Mutating a nanobody against a MafI family immunity protein

The target was a MafI family immunity protein from Hyphomicrobiales, possibly a single domain of it.

Target sequence: MEIFENSEQAVDKLRATLAGKIPEKAIQESQYYSDHDEYALSLELLLWGAHNCDFIMDDEQNSILKYLRDVIEIESHIDTEFHYYFKLFI

Starting nanobody, numbered sequentially along the chain: QVQLVESGGGLVQPGGSLRLSCVASGFTSDFYIDNWFRQAPGKEREFVAGVFVHSGSTYYADSVKGRFTVSRDDAKNTVYLQMNSLKPEDTGVYYCKRRRRSEAESLWGQGTQVTVSS

In silico complex, binder last:
């Protein structure tokens, strides 16, 4: 499990793992919001892209999402349509 | 309170065209993703098209690429779906979903019926 210092680092890593695997427009829009310090919006655009192509997150990506759930107030910042991405492994 | 109203649905022959509109009531301009979904009888709701407010970039489901165009008119607070070369498979209720920055939940319209039939 990677250790992250903040939301920016975690979102940047998640985007890197999704590049080439989800729509490039979602990657580009996510990068725009990260460049403007809007990391919850940046994350949501990655989830939007993944959702719309039925992408299934791997173990590394789920570790990043677990961290982000702990540091971002999901109920306030992420569309309820994408909340299923934050379910934990047991 | 902001509500979304879809319009422009109807009955059309195969190969025909329709233009759907989704207008937001009230005063708001903080949308950042606008989407169209559809739901055919007995099926789950599916993504059709989307537009990113910041860039104006669009993305389409494979089943509608080249036939449908999503667009926005900021002055009218409206998102459109131009549907060309309609097929019977396009029959369903079309919903707009507009995501605001200020709220975690997206706004959904109540839907407009599109029927493509001989």
């Amino acid at each position: 499990m990677e250790i992250f210092e903040n939301s920016e680092q975690a979102v940047d890593k998640l985007r890197a793992t999704l590049a080439g695997k989800i729509p490039e427009k979602a990657i580009q829009e996510s990068q725009y919001y990260s460049d403007h310090d809007e990391y919850a919006l940046s994350l949501e655009l990655l989830l939007w892209g993944a959702h719309n192509c039925d992408f299934i997150m791997d173990d590394e990506q789920n570790s990043i999402l677990k961290y982000l759930r702990d540091v971002i107030e999901i109920e306030s910042h992420i569309d309820t349509e994408f909340h299923y991405y934050f379910k934990l492994f047991i | 309170q902001v509500q979304l109203v879809e319009s422009g649905g109807g009955l059309v022959q195969p190969g025909g065209s329709l233009r759907l509109s989704c207008v937001a009531s009230g005063f708001t301009s903080d949308f950042y993703i606008d989407n169209w979904f559809r739901q055919a009888p007995g099926k789950e709701r599916e993504f059709v098209a989307g537009v990113f407010v910041h860039s104006g970039s669009t993305y389409y489901a494979d089943s509608v690429k080249g036939r449908f165009t999503v667009s926005r008119d900021d002055a009218k607070n409206t998102v459109y779906l131009q549907m060309n070369s309609l097929k019977p498979e396009d029959t369903g209720v079309y919903y707009c979903k507009r995501r605001r920055r200020s709220e975690a939940e997206s706004l959904w319209g109540q839907g407009t019926q599109v029927t493509v039939s001989s």

All structures and binding effects described here were predicted by computation, and none was measured.

Round 1. The CDR3 mutation K97E caused a large predicted loss against the starting design. K97 had formed salt bridges with target D79 and E81, and with glutamate there the nanobody could not be placed reliably. An acid facing these acids was probably repelled. The starting design remained the current lead.

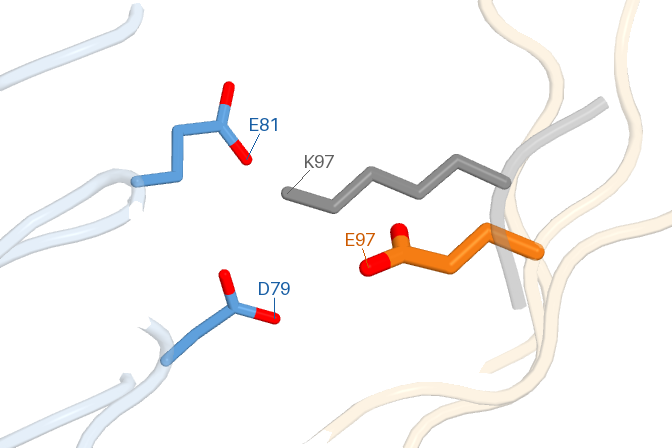
K97E beside target D79 and E81, with the old side chain gray, the new one orange and target residues blue. Each close-up shows one of several predicted models, with close polar atoms joined by dashes; the discussion ignores those that don't recur across predictions.

Round 2. I33M in CDR1 and E103S in CDR3 together came out far ahead in the prediction and were carried forward. Binder I33 had rested against target L45 and W48, whereas methionine kept only W48. E103 had lacked a steady partner, and serine brushed target S76 and H77. Elsewhere, binder H54 gained packing against target E29 and Y33, and binder A104 made a backbone hydrogen bond with target S76, while binder F47 and E105 lost their contacts with target W48 and T80, respectively. Removing a negative charge near an acidic surface may have helped, but neither mutation was tested alone.

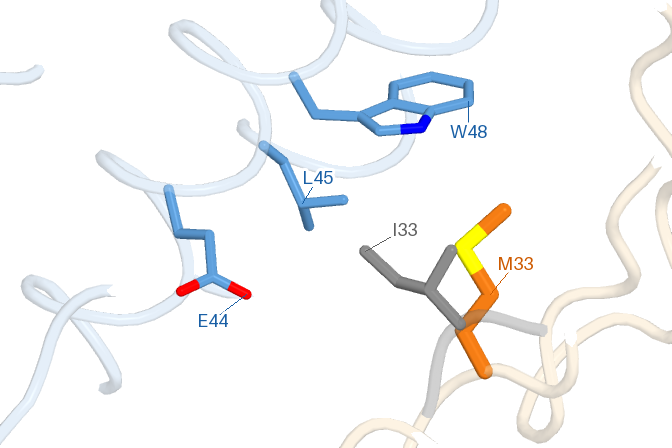
I33M with target E44, L45 and W48.

Round 3. Combining S57P in CDR2 with S103A in CDR3 gave a much poorer predicted binder, and both were dropped. S57 had hydrogen-bonded to and lain against target K25, which proline only grazed. A103 kept a faint contact with target S76, and binder H54 left target Y33. Losing the hydroxyl at 57 or stiffening CDR2 could explain the result, though the alanine may have contributed.

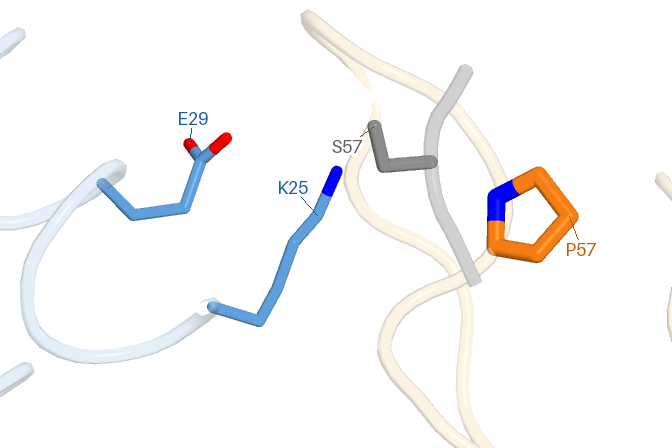
S57P with target K25 and E29.

Round 4. With H54E and S55G in CDR2, predicted affinity was far lower than for the current lead. Both original residues had hydrogen-bonded to target E29, and H54 had also leaned on target Y32 and Y33. The variant had no dependable modelled position, plausibly because it removed these partners of E29 and set a like charge beside it.

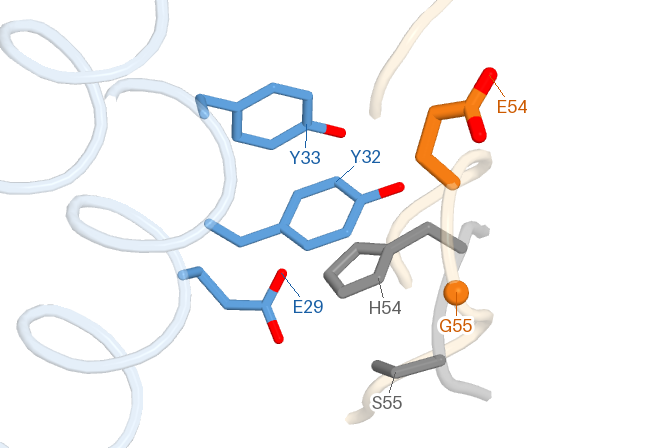
H54E and S55G with target E29, Y32 and Y33.

Round 5. The CDR3 pair R100L and R101K brought a predicted gain and became part of the current lead. Position 100 had no stable target contact before or after, and lysine preserved the arginine's salt bridge to target E38 and its packing against L41. Binder Y32 added contact with target E44, and binder S103 formed a backbone hydrogen bond with target H77. The benefit may therefore have been indirect, and it could not be assigned to either mutation.

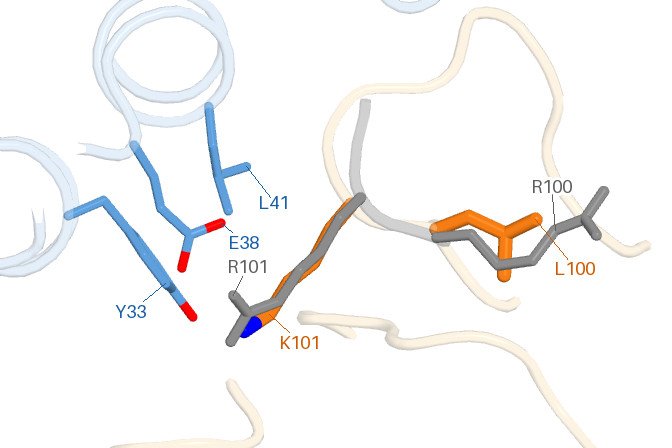
R100L and R101K with target Y33, E38 and L41.

Round 6. K97H and R99I, both in CDR3, fell far behind in the prediction. K97 had paired with target D79 and E81, and R99 with target E44 and D79. No trustworthy complex emerged for the variant. Histidine is mostly neutral and isoleucine is nonpolar, so the acidic patch probably lost its countercharges.

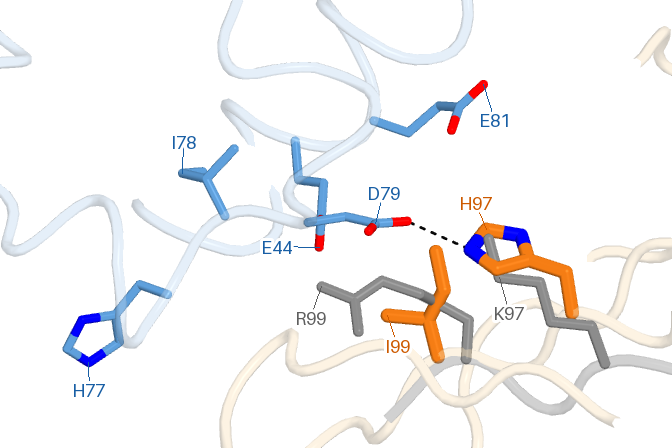
K97H and R99I with target E44, H77, I78, D79 and E81.

Round 7. The CDR2 mutations S55T and Y59L produced a large predicted loss. Threonine kept only a glancing contact with target E29, where serine had made a hydrogen bond. Y59 had spanned target P23, W48 and N52, but leucine reached only W48, and the backbone bond from binder S103 to target H77 also disappeared. The broad aromatic ring may have mattered, although the pairing left its share uncertain.

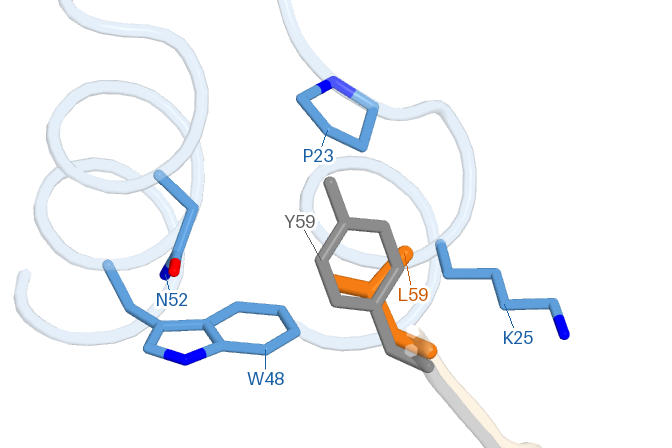
Y59L with target P23, K25, W48 and N52.

Round 8. Y32N in CDR1 with Y59T in CDR2 made a far poorer predicted binder than the current lead. Binder Y32 had covered target L41, E44 and L45 and hydrogen-bonded to E44, while Y59 had covered target P23, W48 and N52. The variant's placement was uncertain. Small polar side chains probably could not fill the space left by the rings.

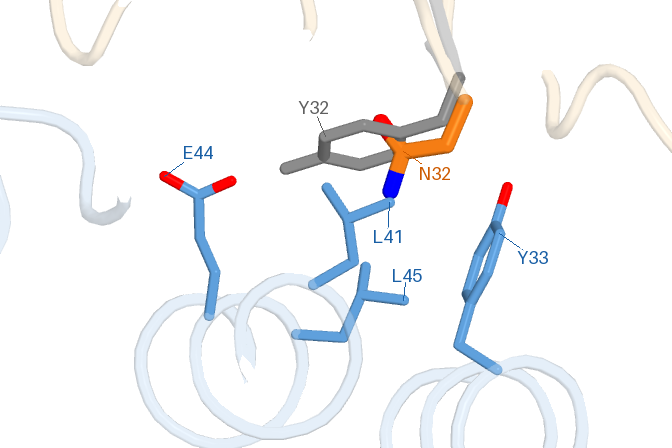
Binder Y32N with target Y33, L41, E44 and L45.

Round 9. After F52P and S57R in CDR2, predicted affinity was much lower. F52 had nestled against target E29, L45 and W48, and S57 against target K25, but the new contacts could not be modelled reliably. Proline may have removed hydrophobic packing or distorted the loop, and arginine may have been repelled by K25.

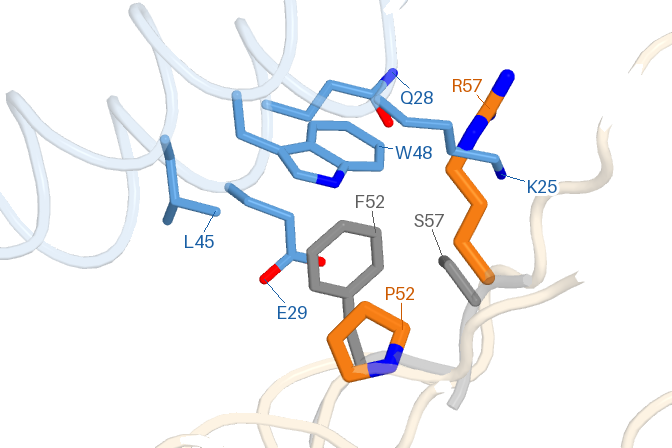
F52P and S57R, laid onto the earlier design's pose, with target K25, Q28, E29, L45 and W48.

Round 10. Pairing Y32T in CDR1 with S57R in CDR2 led to a large predicted loss. No convincing arrangement replaced the tyrosine's contacts with target L41, E44 and L45 or the serine's with target K25. Rounds 9 and 10 both introduced R57, but each also removed an aromatic residue, so the arginine could not be singled out.

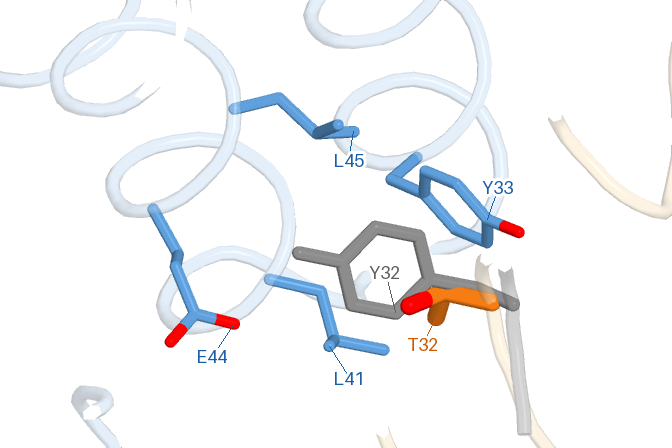
Binder Y32T with target Y33, L41, E44 and L45.

Round 11. R99D alone, in CDR3, came out behind in the prediction, leaving the round 5 design as the current lead. Salt bridges to target E44 and D79 gave way to a contact with target W48. Binder H54, Y59 and S103 also lost contacts with target Y33, N52 and H77, respectively. Like round 6, this suggested that the acidic patch favored a positive partner.

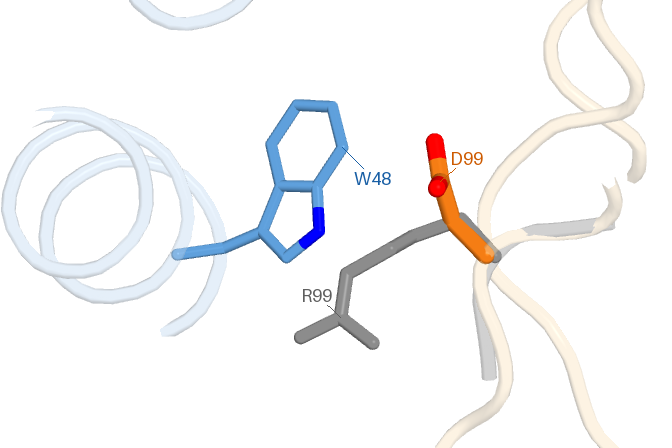
R99D with target W48, the old binder laid onto the new pose.

Round 12. S55N in CDR2 gave higher predicted affinity, and the variant became the current lead. Asparagine gave up the serine's hydrogen bond to target E29 and only skimmed K25 and E29. However, binder F52 gained packing and binder S57 a hydrogen bond with target K25, and binder Y32 reached target Y33. The H54, Y59 and S103 contacts lost in round 11 were lost here too. Better seating around K25 may have outweighed those losses, and the serine's bond appeared dispensable.

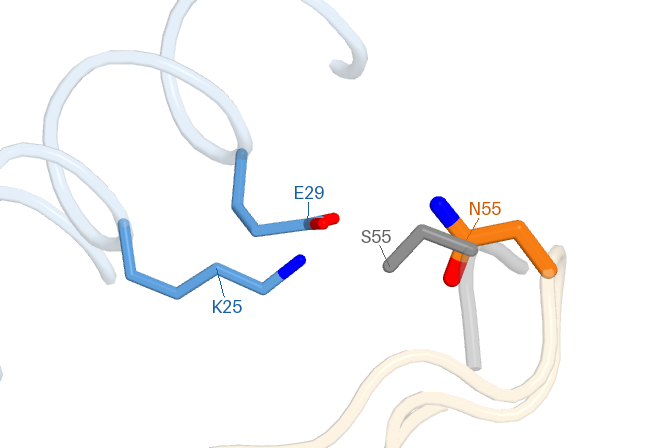
S55N with target K25 and E29.

Round 13. The CDR2 mutation F52Y yielded a much poorer predicted binder. Phenylalanine had sat among target K25, E29, L45 and W48, whereas the tyrosine variant found no well-defined position. Since only a hydroxyl was added, the site probably lacked room or a polar partner for it.

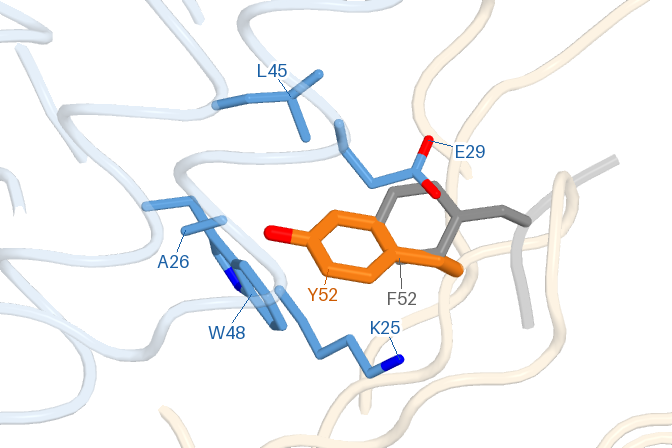
F52Y with target K25, A26, E29, L45 and W48.

Round 14. S103T in CDR3 left predicted affinity essentially unchanged and was not kept. Serine had lightly touched target residues S76 through D79, and threonine did so only at S76 and H77, while binder H54 regained target Y33. This peripheral position seemed to tolerate an extra methyl group.

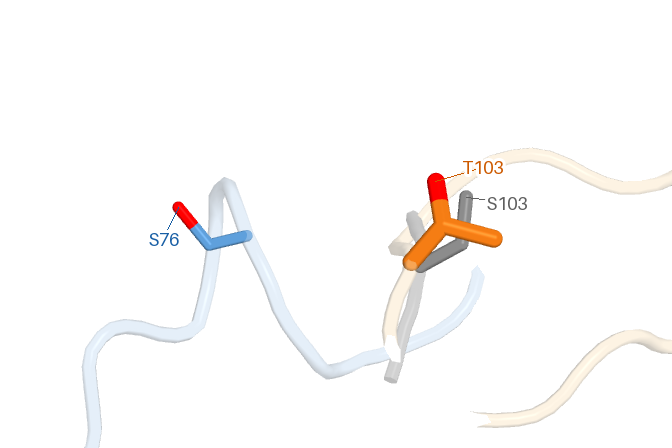
S103T with target S76.

Round 15. H54D in CDR2 resulted in a large predicted loss. Aspartate stayed against target Y32 and hydrogen-bonded to target Y33, but lost the histidine's hydrogen bond and packing with target E29. Binder N55 picked up a bond to E29, while binder R99 lost its bond to the backbone of target H77. Together with round 4, this suggested that an acid at 54 was poorly tolerated near E29, even when new hydrogen bonds formed.

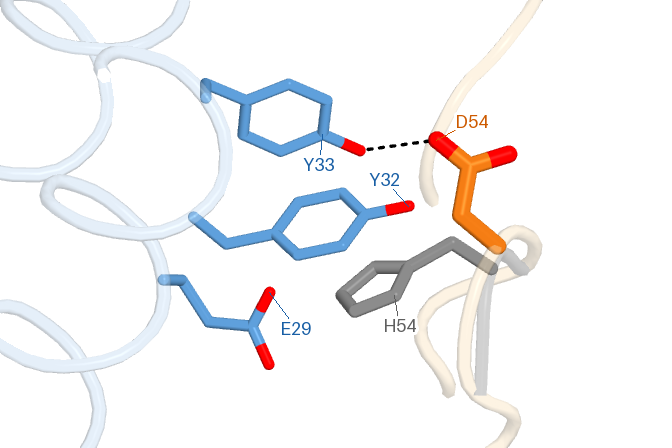
H54D with target E29, Y32 and Y33.

Round 16. M33L in CDR1 came out behind the current lead in the prediction and was discarded. Both side chains lay against target W48, so the contacts did not explain the difference.

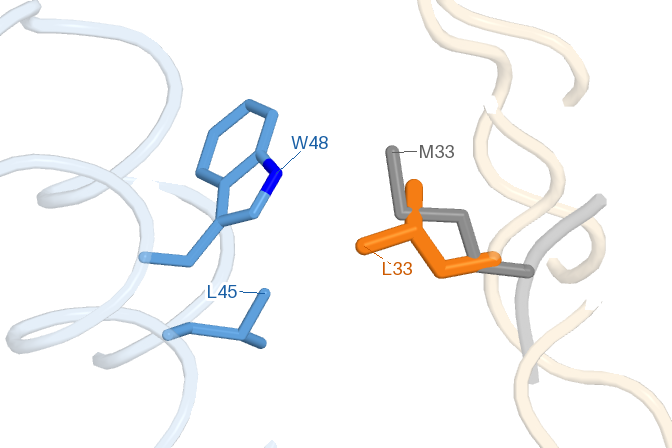
M33L with target L45 and W48.

The best design overall was the round 12 lead, carrying I33M, S55N, R100L, R101K and E103S. It was a far better predicted binder than the starting nanobody, with a confidently modelled interface.

Final sequence: QVQLVESGGGLVQPGGSLRLSCVASGFTSDFYMDNWFRQAPGKEREFVAGVFVHNGSTYYADSVKGRFTVSRDDAKNTVYLQMNSLKPEDTGVYYCKRRLKSSAESLWGQGTQVTVSS

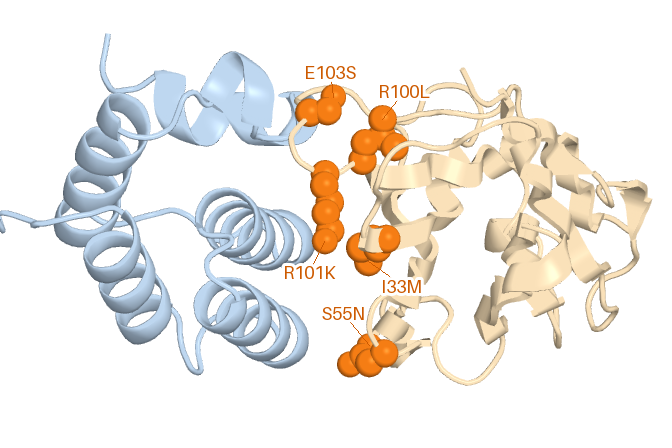
The final complex, with the target pale blue, the binder pale orange and side chains that differ from the start as orange spheres.

The predictions favored a binder that met the target's acidic residues with positive charges from CDR3: K97 facing D79 and E81, R99 facing E44 and D79, and K101 facing E38. Binder A104 added backbone hydrogen bonds to target S76 and T80, and either serine or threonine suited nearby position 103. Over the hydrophobic surface around target L41, L45 and W48, the predictions favored aromatic rings at binder positions 32, 52 and 59, with phenylalanine rather than tyrosine at 52, and methionine rather than leucine at 33. In CDR2 they preferred histidine at 54 against target E29, asparagine over serine at 55, and serine at 57 beside target K25. The evidence for positions 32, 57, 59 and 101 came only from modelled contacts and paired mutations. The changes to avoid, by these predictions, were acids at 54, 97 or 99, a hydroxyl on the ring at 52, and combinations that shrank the aromatic residues or put proline or arginine at 57.